Student: The target is a DUF4825 domain-containing protein from Staphylococcaceae, possibly just one domain of it. Its site spans strands and loops, mixing aromatic, aliphatic and polar side chains.

The target sequence is: MKTKLSFMSLLVGIMLLSACSGGSDDNLMDMGSLTEGSWMGYNGEAVENEEMMTTDYIDYDPSNTYEINRSSYVSYFNGEDFIETIQYSGEPPMTLNTVEEADRIMVSFNQYNEDSINLTTAE

The starting binder, a nanobody, is: QLQLVESGGGLVQAGGSLRLSCTASGSTDDMGWFRQGPGKEREFVAYILSSDGRTYYADSVKGRFTISRDNAKNTLYLQMNSLKSEDTAVYYCAADASQRDLRMVWGKGTRVTVSS

Here is the predicted structure of the unmutated complex.
């Protein structure tokens, strides 16, 4: 049995995984907790769409300035009380509206952008 | 360029009805209605999915307004019944031109005035 080929395949796999882990370290989105198949709609009801993904709650501080680099819906909450969903699109980076009464958000986006979408603070 | 043209706005007495239309110049995906009342921010009214025709409404209009779409005519409708003074606004048609880019195209609006 040729263990050299097996060893080289493992090393290449590890290096590819390391190269594929080049996402932003300052991304506020938790990409490990996505709900697949919906976006949070304009009235606070989930809208089914098999291409869409939605984050869990993300802590939000209206005194911060936030930026997102891909088209998305951002849903604003006070606790679990839905406030509004705003669509962001256009030239990145897109600056989020300040919603003074909000303390958390969700981000909904197309799975096509899963590997590239970042939510950051502009500080 | 995709263009949206609204029509059907006007002056109506409270309790009355009005039907808005919006004709699209080309292919669209999901479509909806938004409105902006005097001194207010633009707010969501109703949305209809291109995939299965499922509809979504703002709480303030549920049971009074009905969104519908005629795909053969590329036309979106908003049937507004039991109108109230708080429904006074400029109504905007909106269409999603690309699901991947989430790019919305907006009409110029049609004015609805509900008098007491």
């Amino acid at each position: 049995m040729k263990t050299k080929l097996s060893f080289m395949s493992l090393l290449v796999g590890i290096m590819l995984l390391s190269a594929c882990s080049g996402g932003s370290d300052d991304n506020l989105m938790d990409m490990g907790s996505l709900t697949e198949g919906s976006w949070m709609g304009y009235n606070g009801e989930a809208v089914e769409n098999e291409e869409m993904m939605t984050t869990d709650y993300i802590d939000y501080d209206p005194s911060n300035t936030y930026e997102i680099n891909r088209s998305s819906y951002v849903s604003y909450f006070n606790g679990e009380d839905f406030i509004e969903t705003i669509q962001y699109s256009g030239e990145p980076p897109m600056t989020l509206n300040t919603v003074e009464e909000a303390d958390r958000i969700m981000v909904s986006f197309n799975q096509y952008n899963e590997d590239s979408i970042n939510l950051t603070t502009a500080e | 360029q995709l263009q949206l043209v609204e029509s059907g706005g006007g002056l109506v007495q409270a309790g009355g009805s009005l039907r808005l239309s919006c004709t699209a110049s080309g292919s669209t995906d999901d479509m909806g209605w938004f409105r902006q009342g005097p001194g207010k921010e633009r707010e969501f009214v109703a949305y209809i999915l291109s995939s299965d025709g499922r509809t979504y409404y703002a709480d303030s209009v549920k049971g009074r307004f009905t969104i519908s779409r005629d795909n053969a005519k590329n036309t979106l409708y908003l049937q507004m019944n039991s109108l109230k003074s708080e429904d006074t606004a400029v109504y905007y048609c909106a269409a999603d031109a690309s699901q991947r880019d989430l790019r919305m195209v907006w009409g110029k609006g049609t004015r609805v005035t509900v008098s007491s």

How do they meet?

Tutor: Every structure and binding change here is a computed prediction, not an observation. Numbering is sequential along each chain, not by an antibody scheme. The binder's framework and CDR2 region meet the target between Trp39 and Glu48, while its CDR3 loop reaches target Ser71 to Tyr73, Gln87 and Tyr112.

Student: Binder Tyr47, at the edge of CDR2, rests on target Trp39 and Tyr42, while Arg103 in CDR3 grazes target Gln87 and Ser89. Tyr47 to Arg with Arg103 to Gly: good idea or bad?

Tutor: Bad idea; predicted binding drops sharply, with no reliable pose. Lost aromatic packing or a floppier CDR3 could be responsible.

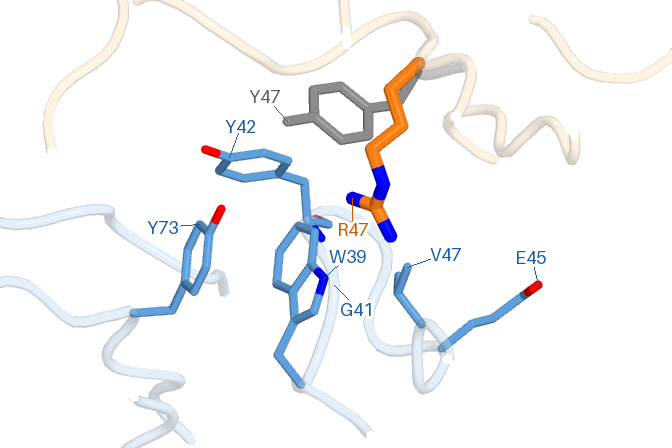
Tyr47 to Arg is overlaid on the earlier pose, old side chain gray and new orange, with target residues including Trp39 and Tyr42 in blue. Here and below, any dashes link polar atoms that lie close in one sampled model; the text counts only contacts that most of the models share.

Student: Binder Arg54 in CDR2 forms a salt bridge with target Glu48. Should I worry that Arg54 to Ser might wreck binding?

Tutor: No, it is predicted to enhance it, and this becomes the current lead. Ser54 has no lasting target contact, while binder Met104 gains packing against target Tyr42. An exposed salt bridge may be worth little, though the contacts don't clearly explain the gain.

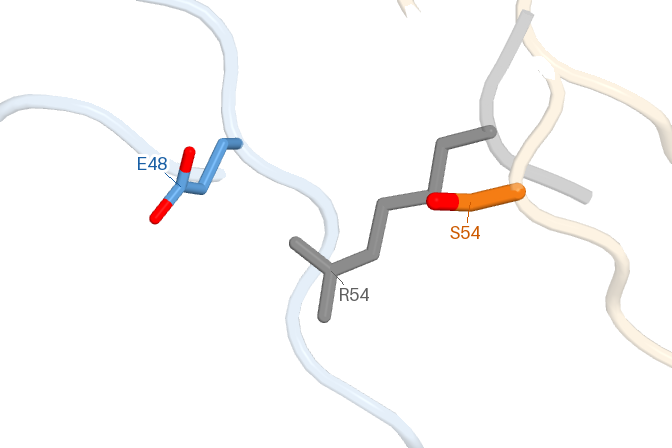
Arg54 to Ser is shown with target Glu48.

Student: In CDR3, Leu102 nestles against target Met52, Ser71, Ser72, Tyr73 and Gln87, with a backbone hydrogen bond to Gln87, and binder Met104 meets target Tyr42. Leu102 to Gln with Met104 to Gln: keep, cut or indifferent?

Tutor: Cut; modelled binding is far worse. The placement becomes uncertain, perhaps because polar amides give up water less readily than the greasy side chains they replace.

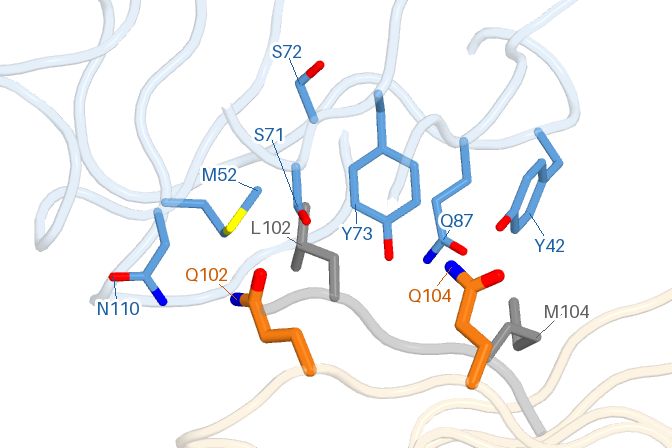
Leu102 to Gln and Met104 to Gln are overlaid on the earlier pose near target Tyr42, Met52 and Tyr73.

Student: Binder Arg100, also in CDR3, lies against target Tyr112. Does Arg100 to Phe, with Leu102 to Ala at the target's Met52 patch, bind more tightly than the current lead?

Tutor: No; predicted binding is much weaker, without a dependable pose. Alanine probably leaves a gap, and phenylalanine offers the tyrosine ring no positive charge, but either edit could be to blame.

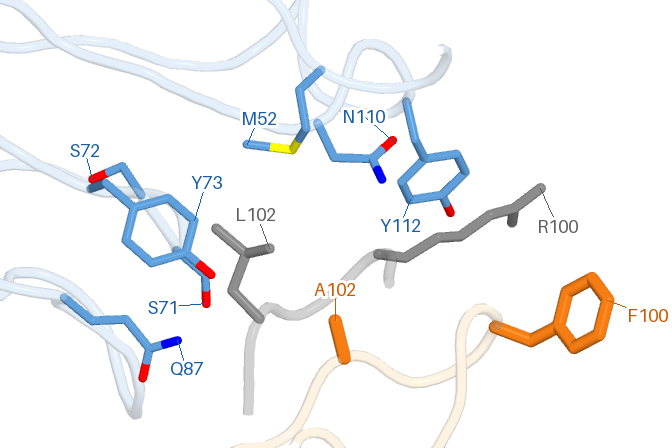
Arg100 to Phe and Leu102 to Ala are overlaid on the earlier pose near target Met52, Tyr73 and Tyr112.

Student: Is binder Tyr47 to Pro, against target Trp39 and Tyr42, a good idea or a bad one?

Tutor: A bad one; computed affinity falls steeply, and no clear pose emerges. Proline removes the aromatic ring, as arginine does, and may also distort the strand.

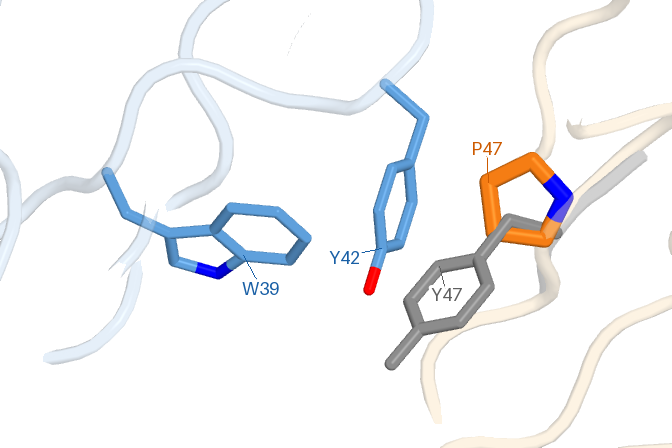
Tyr47 to Pro is overlaid on the earlier pose beside target Trp39 and Tyr42.

Student: Binder Ser54 has no steady partner, and Asp96, early in CDR3, just brushes target Tyr73. I'm worried about Ser54 to Arg with Asp96 to Gln. Should I be?

Tutor: No, binding is expected to improve, and both edits enter the current lead. Gln96 hydrogen-bonds to target Tyr73, while Arg54 only grazes target Glu48. Binder Leu102 stops packing against target Gln87, and binder Met104 against target Tyr42. Only Gln96 now differs from the start, so its hydrogen bond, or the removal of a charge, plausibly helps.

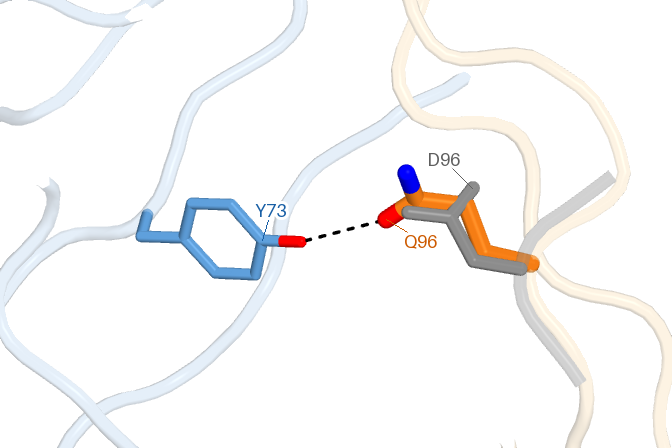
Asp96 to Gln is shown with target Tyr73.

Student: Binder Arg103 hardly reaches target Ser89. What's your call on Arg103 to Ala?

Tutor: Indifferent; predicted binding is about flat, so Arg103 stays. Alanine also skims Ser89, and binder Met104 loses its packing against target Gln87. The long side chain at 103 seems dispensable.

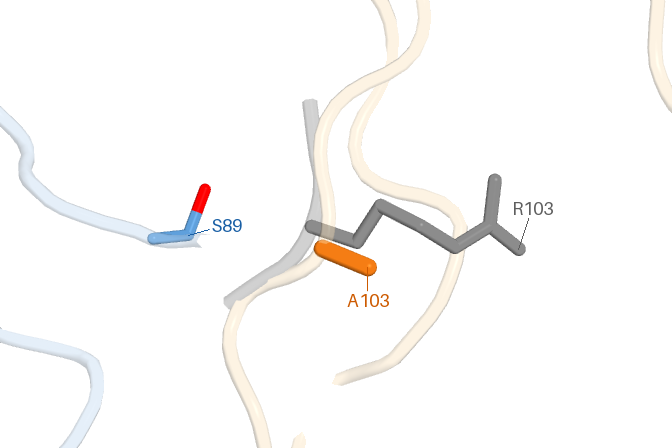
Arg103 to Ala is shown with target Ser89.

Student: In CDR2, Leu49 leans on target Val47, and binder Arg54 grazes target Glu48. Does Leu49 to Trp with Arg54 to Tyr tighten binding?

Tutor: No; it is predicted to be far weaker, with no trustworthy placement. Tryptophan may be too bulky beside Val47, though the tyrosine could contribute.

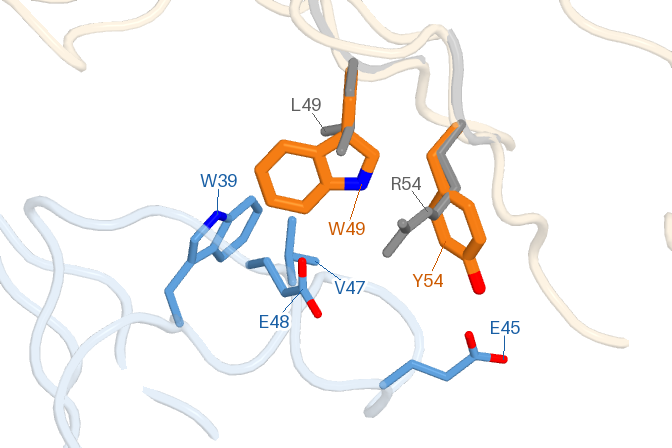
Leu49 to Trp and Arg54 to Tyr are overlaid on the earlier pose near target Val47 and Glu48.

Student: Binder Arg100 to Ser alone, at the contact with target Tyr112: good idea or bad?

Tutor: Bad idea; modelled binding plunges and the pose is unresolved. Serine is probably too short to cover the ring, and it cannot offer a cation-pi attraction.

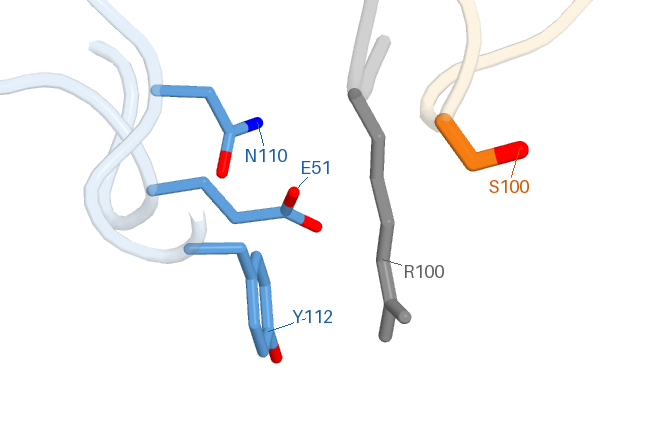
Arg100 to Ser is overlaid on the earlier pose near target Glu51, Asn110 and Tyr112.

Student: Binder Tyr56, at the far end of CDR2, covers target Asn43, Glu45 and Val47. Should I worry about Tyr56 to Met, together with Arg100 to Ile beside target Tyr112?

Tutor: Yes, binding is predicted to worsen greatly, leaving no convincing pose. Both replacements are hydrophobic, which suggests greasiness alone is insufficient at one or both positions.

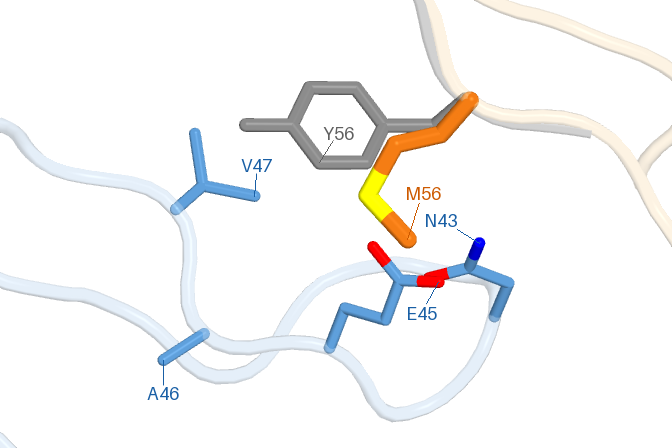
Tyr56 to Met is overlaid on the earlier pose near target Asn43, Glu45 and Val47.

Student: Give me a call on binder Arg100 to Val alone, again facing target Tyr112.

Tutor: Cut; computed binding is far worse, and the placement is unreliable. Polar serine and nonpolar valine both fail, pointing to arginine's reach or charge.

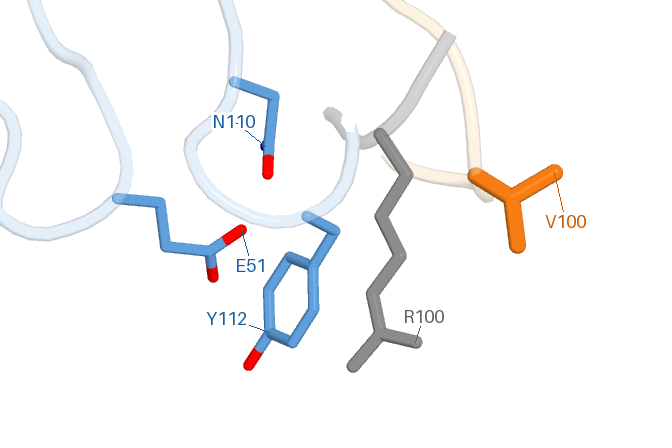
Arg100 to Val is overlaid on the earlier pose near target Glu51, Asn110 and Tyr112.

Student: Take binder Tyr56 to Ser, over target Glu45 and Val47, with Leu102 to Thr, against target Met52 and Tyr73. Does that bind more tightly?

Tutor: No; expected binding is much weaker, with no settled pose. Both edits swap a packing side chain for a smaller, polar one, and their effects aren't separated here.

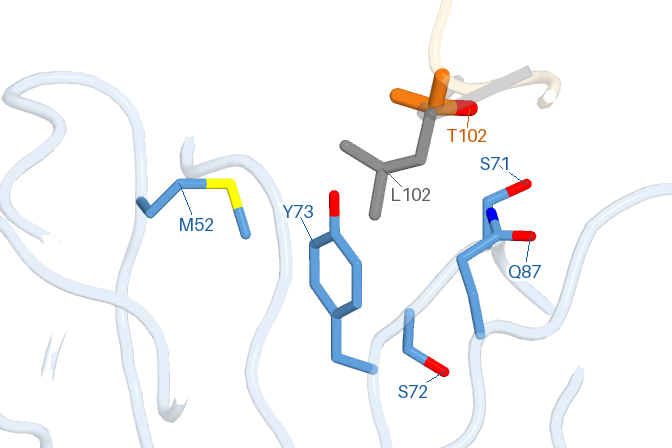
Leu102 to Thr is overlaid on the earlier pose near target Met52, Tyr73 and Gln87.

Student: What about binder Leu49 to Asp, where it touches target Val47, with Leu102 to Val at the target's Met52 patch? Good idea?

Tutor: Bad idea; predicted affinity drops heavily, and the contacts cannot be trusted. Aspartate would put charge against a nonpolar side chain, and valine may lack leucine's reach. Either might suffice.

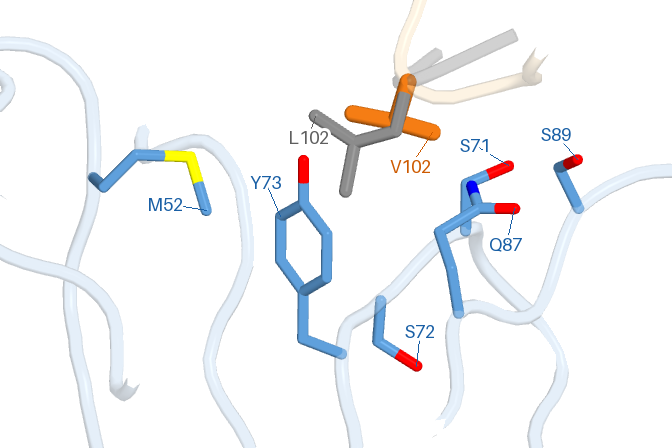
Leu102 to Val is overlaid on the earlier pose near target Met52, Ser72 and Tyr73.

Student: Should binder Tyr56 to Ser by itself worry me, given that ring's contacts with target Asn43, Glu45 and Val47?

Tutor: Yes, modelled binding worsens severely. The pose is doubtful even with binder Leu102 intact, so the broad ring probably supplies packing that serine cannot.

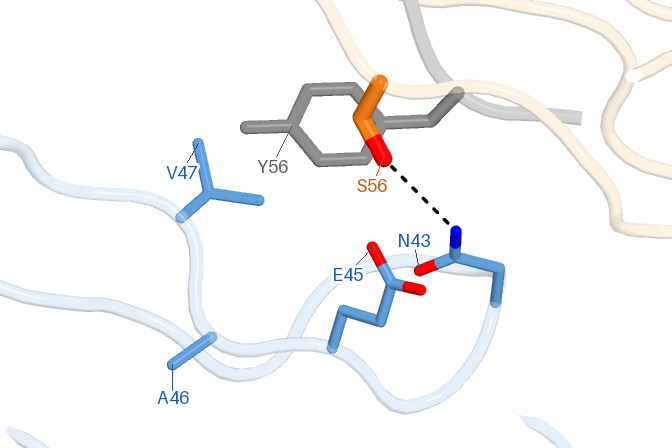
Tyr56 to Ser is shown with target Asn43, Glu45, Ala46 and Val47.

Student: Binder Arg54 skims target Glu48, and binder Met104 rests on target Gln87. Arg54 to His with Met104 to His: keep, cut or indifferent?

Tutor: Cut; predicted binding is far worse. His54 finds no stable partner, and His104 only brushes target Tyr42 and Tyr73. Since position 54 tolerates losing its contact with serine, methionine's lost packing is the likelier cause, though it isn't isolated.

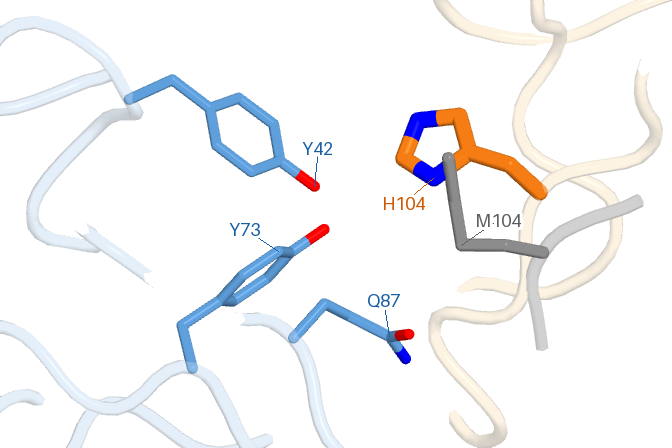
Met104 to His is shown with target Tyr42, Tyr73 and Gln87.

Student: Binder Gln96 hydrogen-bonds to target Tyr73, and Arg54 still grazes target Glu48. Does Arg54 to Ser with Gln96 to Leu bind more tightly than the current lead?

Tutor: Yes, it is predicted to, and both edits carry forward. Ser54 makes no steady contact and Leu96 only lightly touches Tyr73, so the contacts don't explain the gain. Glutamine and leucine both remove aspartate's charge, which may matter more than the hydrogen bond.

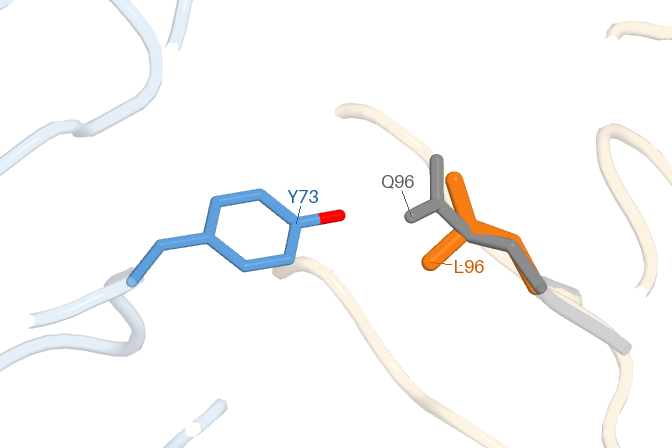
Gln96 to Leu is shown with target Tyr73.

Student: Binder Tyr56 now lies on target Glu45 and Val47, and binder Arg100 on target Tyr112. Tyr56 to Asn with Arg100 to Thr: good idea or bad?

Tutor: Bad idea; computed binding falls a long way, without a credible pose. Shorter side chains probably sacrifice packing in both places, as serine seems to at each.

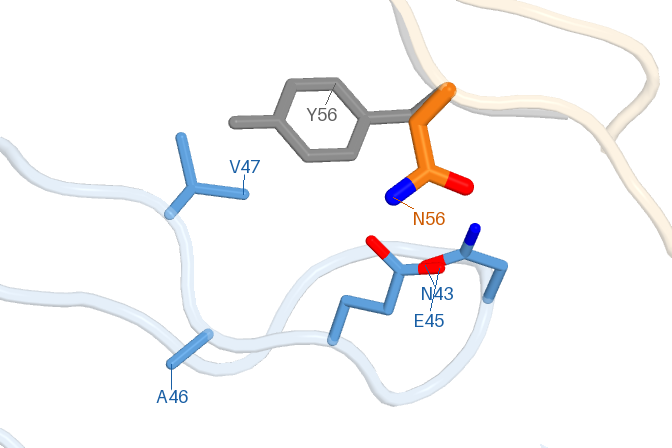
Tyr56 to Asn is overlaid on the earlier pose near target Glu45 and Val47.

Student: Binder Leu102 still fits against target Met52 and Ser71 to Tyr73. Might Leu102 to Arg wreck binding?

Tutor: Yes, it is predicted to be far worse, with no reliable placement. A long, charged side chain probably suits this snug, partly nonpolar patch poorly.

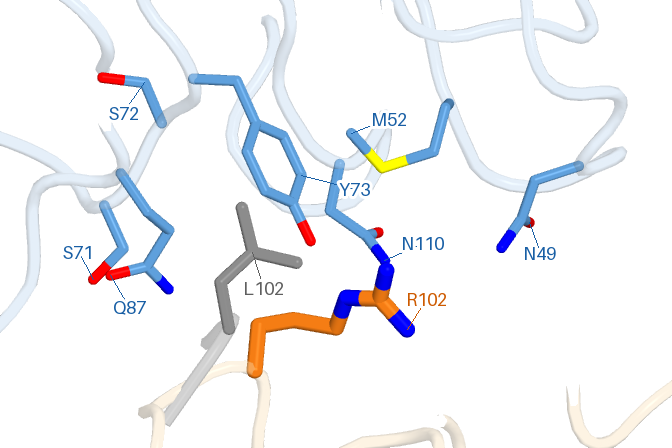
Leu102 to Arg is overlaid on the earlier pose near target Met52, Tyr73 and Gln87.

Student: Which design ranks best overall?

Tutor: The one differing from the start by Arg54 to Ser and Asp96 to Leu, with far better predicted binding and a confidently modelled interface.

Its sequence is: QLQLVESGGGLVQAGGSLRLSCTASGSTDDMGWFRQGPGKEREFVAYILSSDGSTYYADSVKGRFTISRDNAKNTLYLQMNSLKSEDTAVYYCAALASQRDLRMVWGKGTRVTVSS

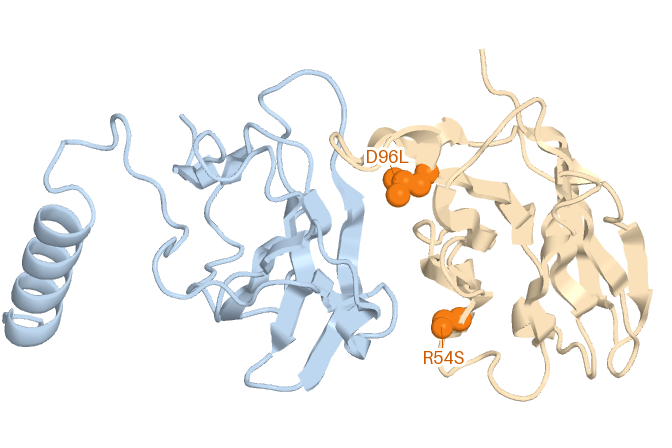
The final complex shows the target in pale blue and the binder in pale orange, with side chains that differ from the start as orange spheres.

Student: So what does this target want from a binder?

Tutor: The predictions favor aromatic rings at binder 47 and 56: Tyr47 against target Trp39 and Tyr42, and Tyr56 against target Glu45 and Val47. In CDR3 they favor long, positive Arg100 on target Tyr112 and hydrophobic Leu102 against target Met52 and Ser71 to Tyr73. Single edits at all four are very costly. Nonpolar Leu49 and Met104 also look worth keeping in the binder, though that evidence comes from paired edits.

Other modelled contacts are untested. Binder Phe34 and Phe44 meet target Tyr42, binder Lys62 forms a salt bridge with target Glu45, and binder Tyr57, Gln99 and Asp101 add hydrogen bonds.

The room for change is at binder 54, 96 and 103. The predictions favor an uncharged residue at 96, need no salt bridge at 54 and tolerate alanine at 103. They argue against shrinking the main packing side chains or putting charged or polar groups in place of the hydrophobic ones.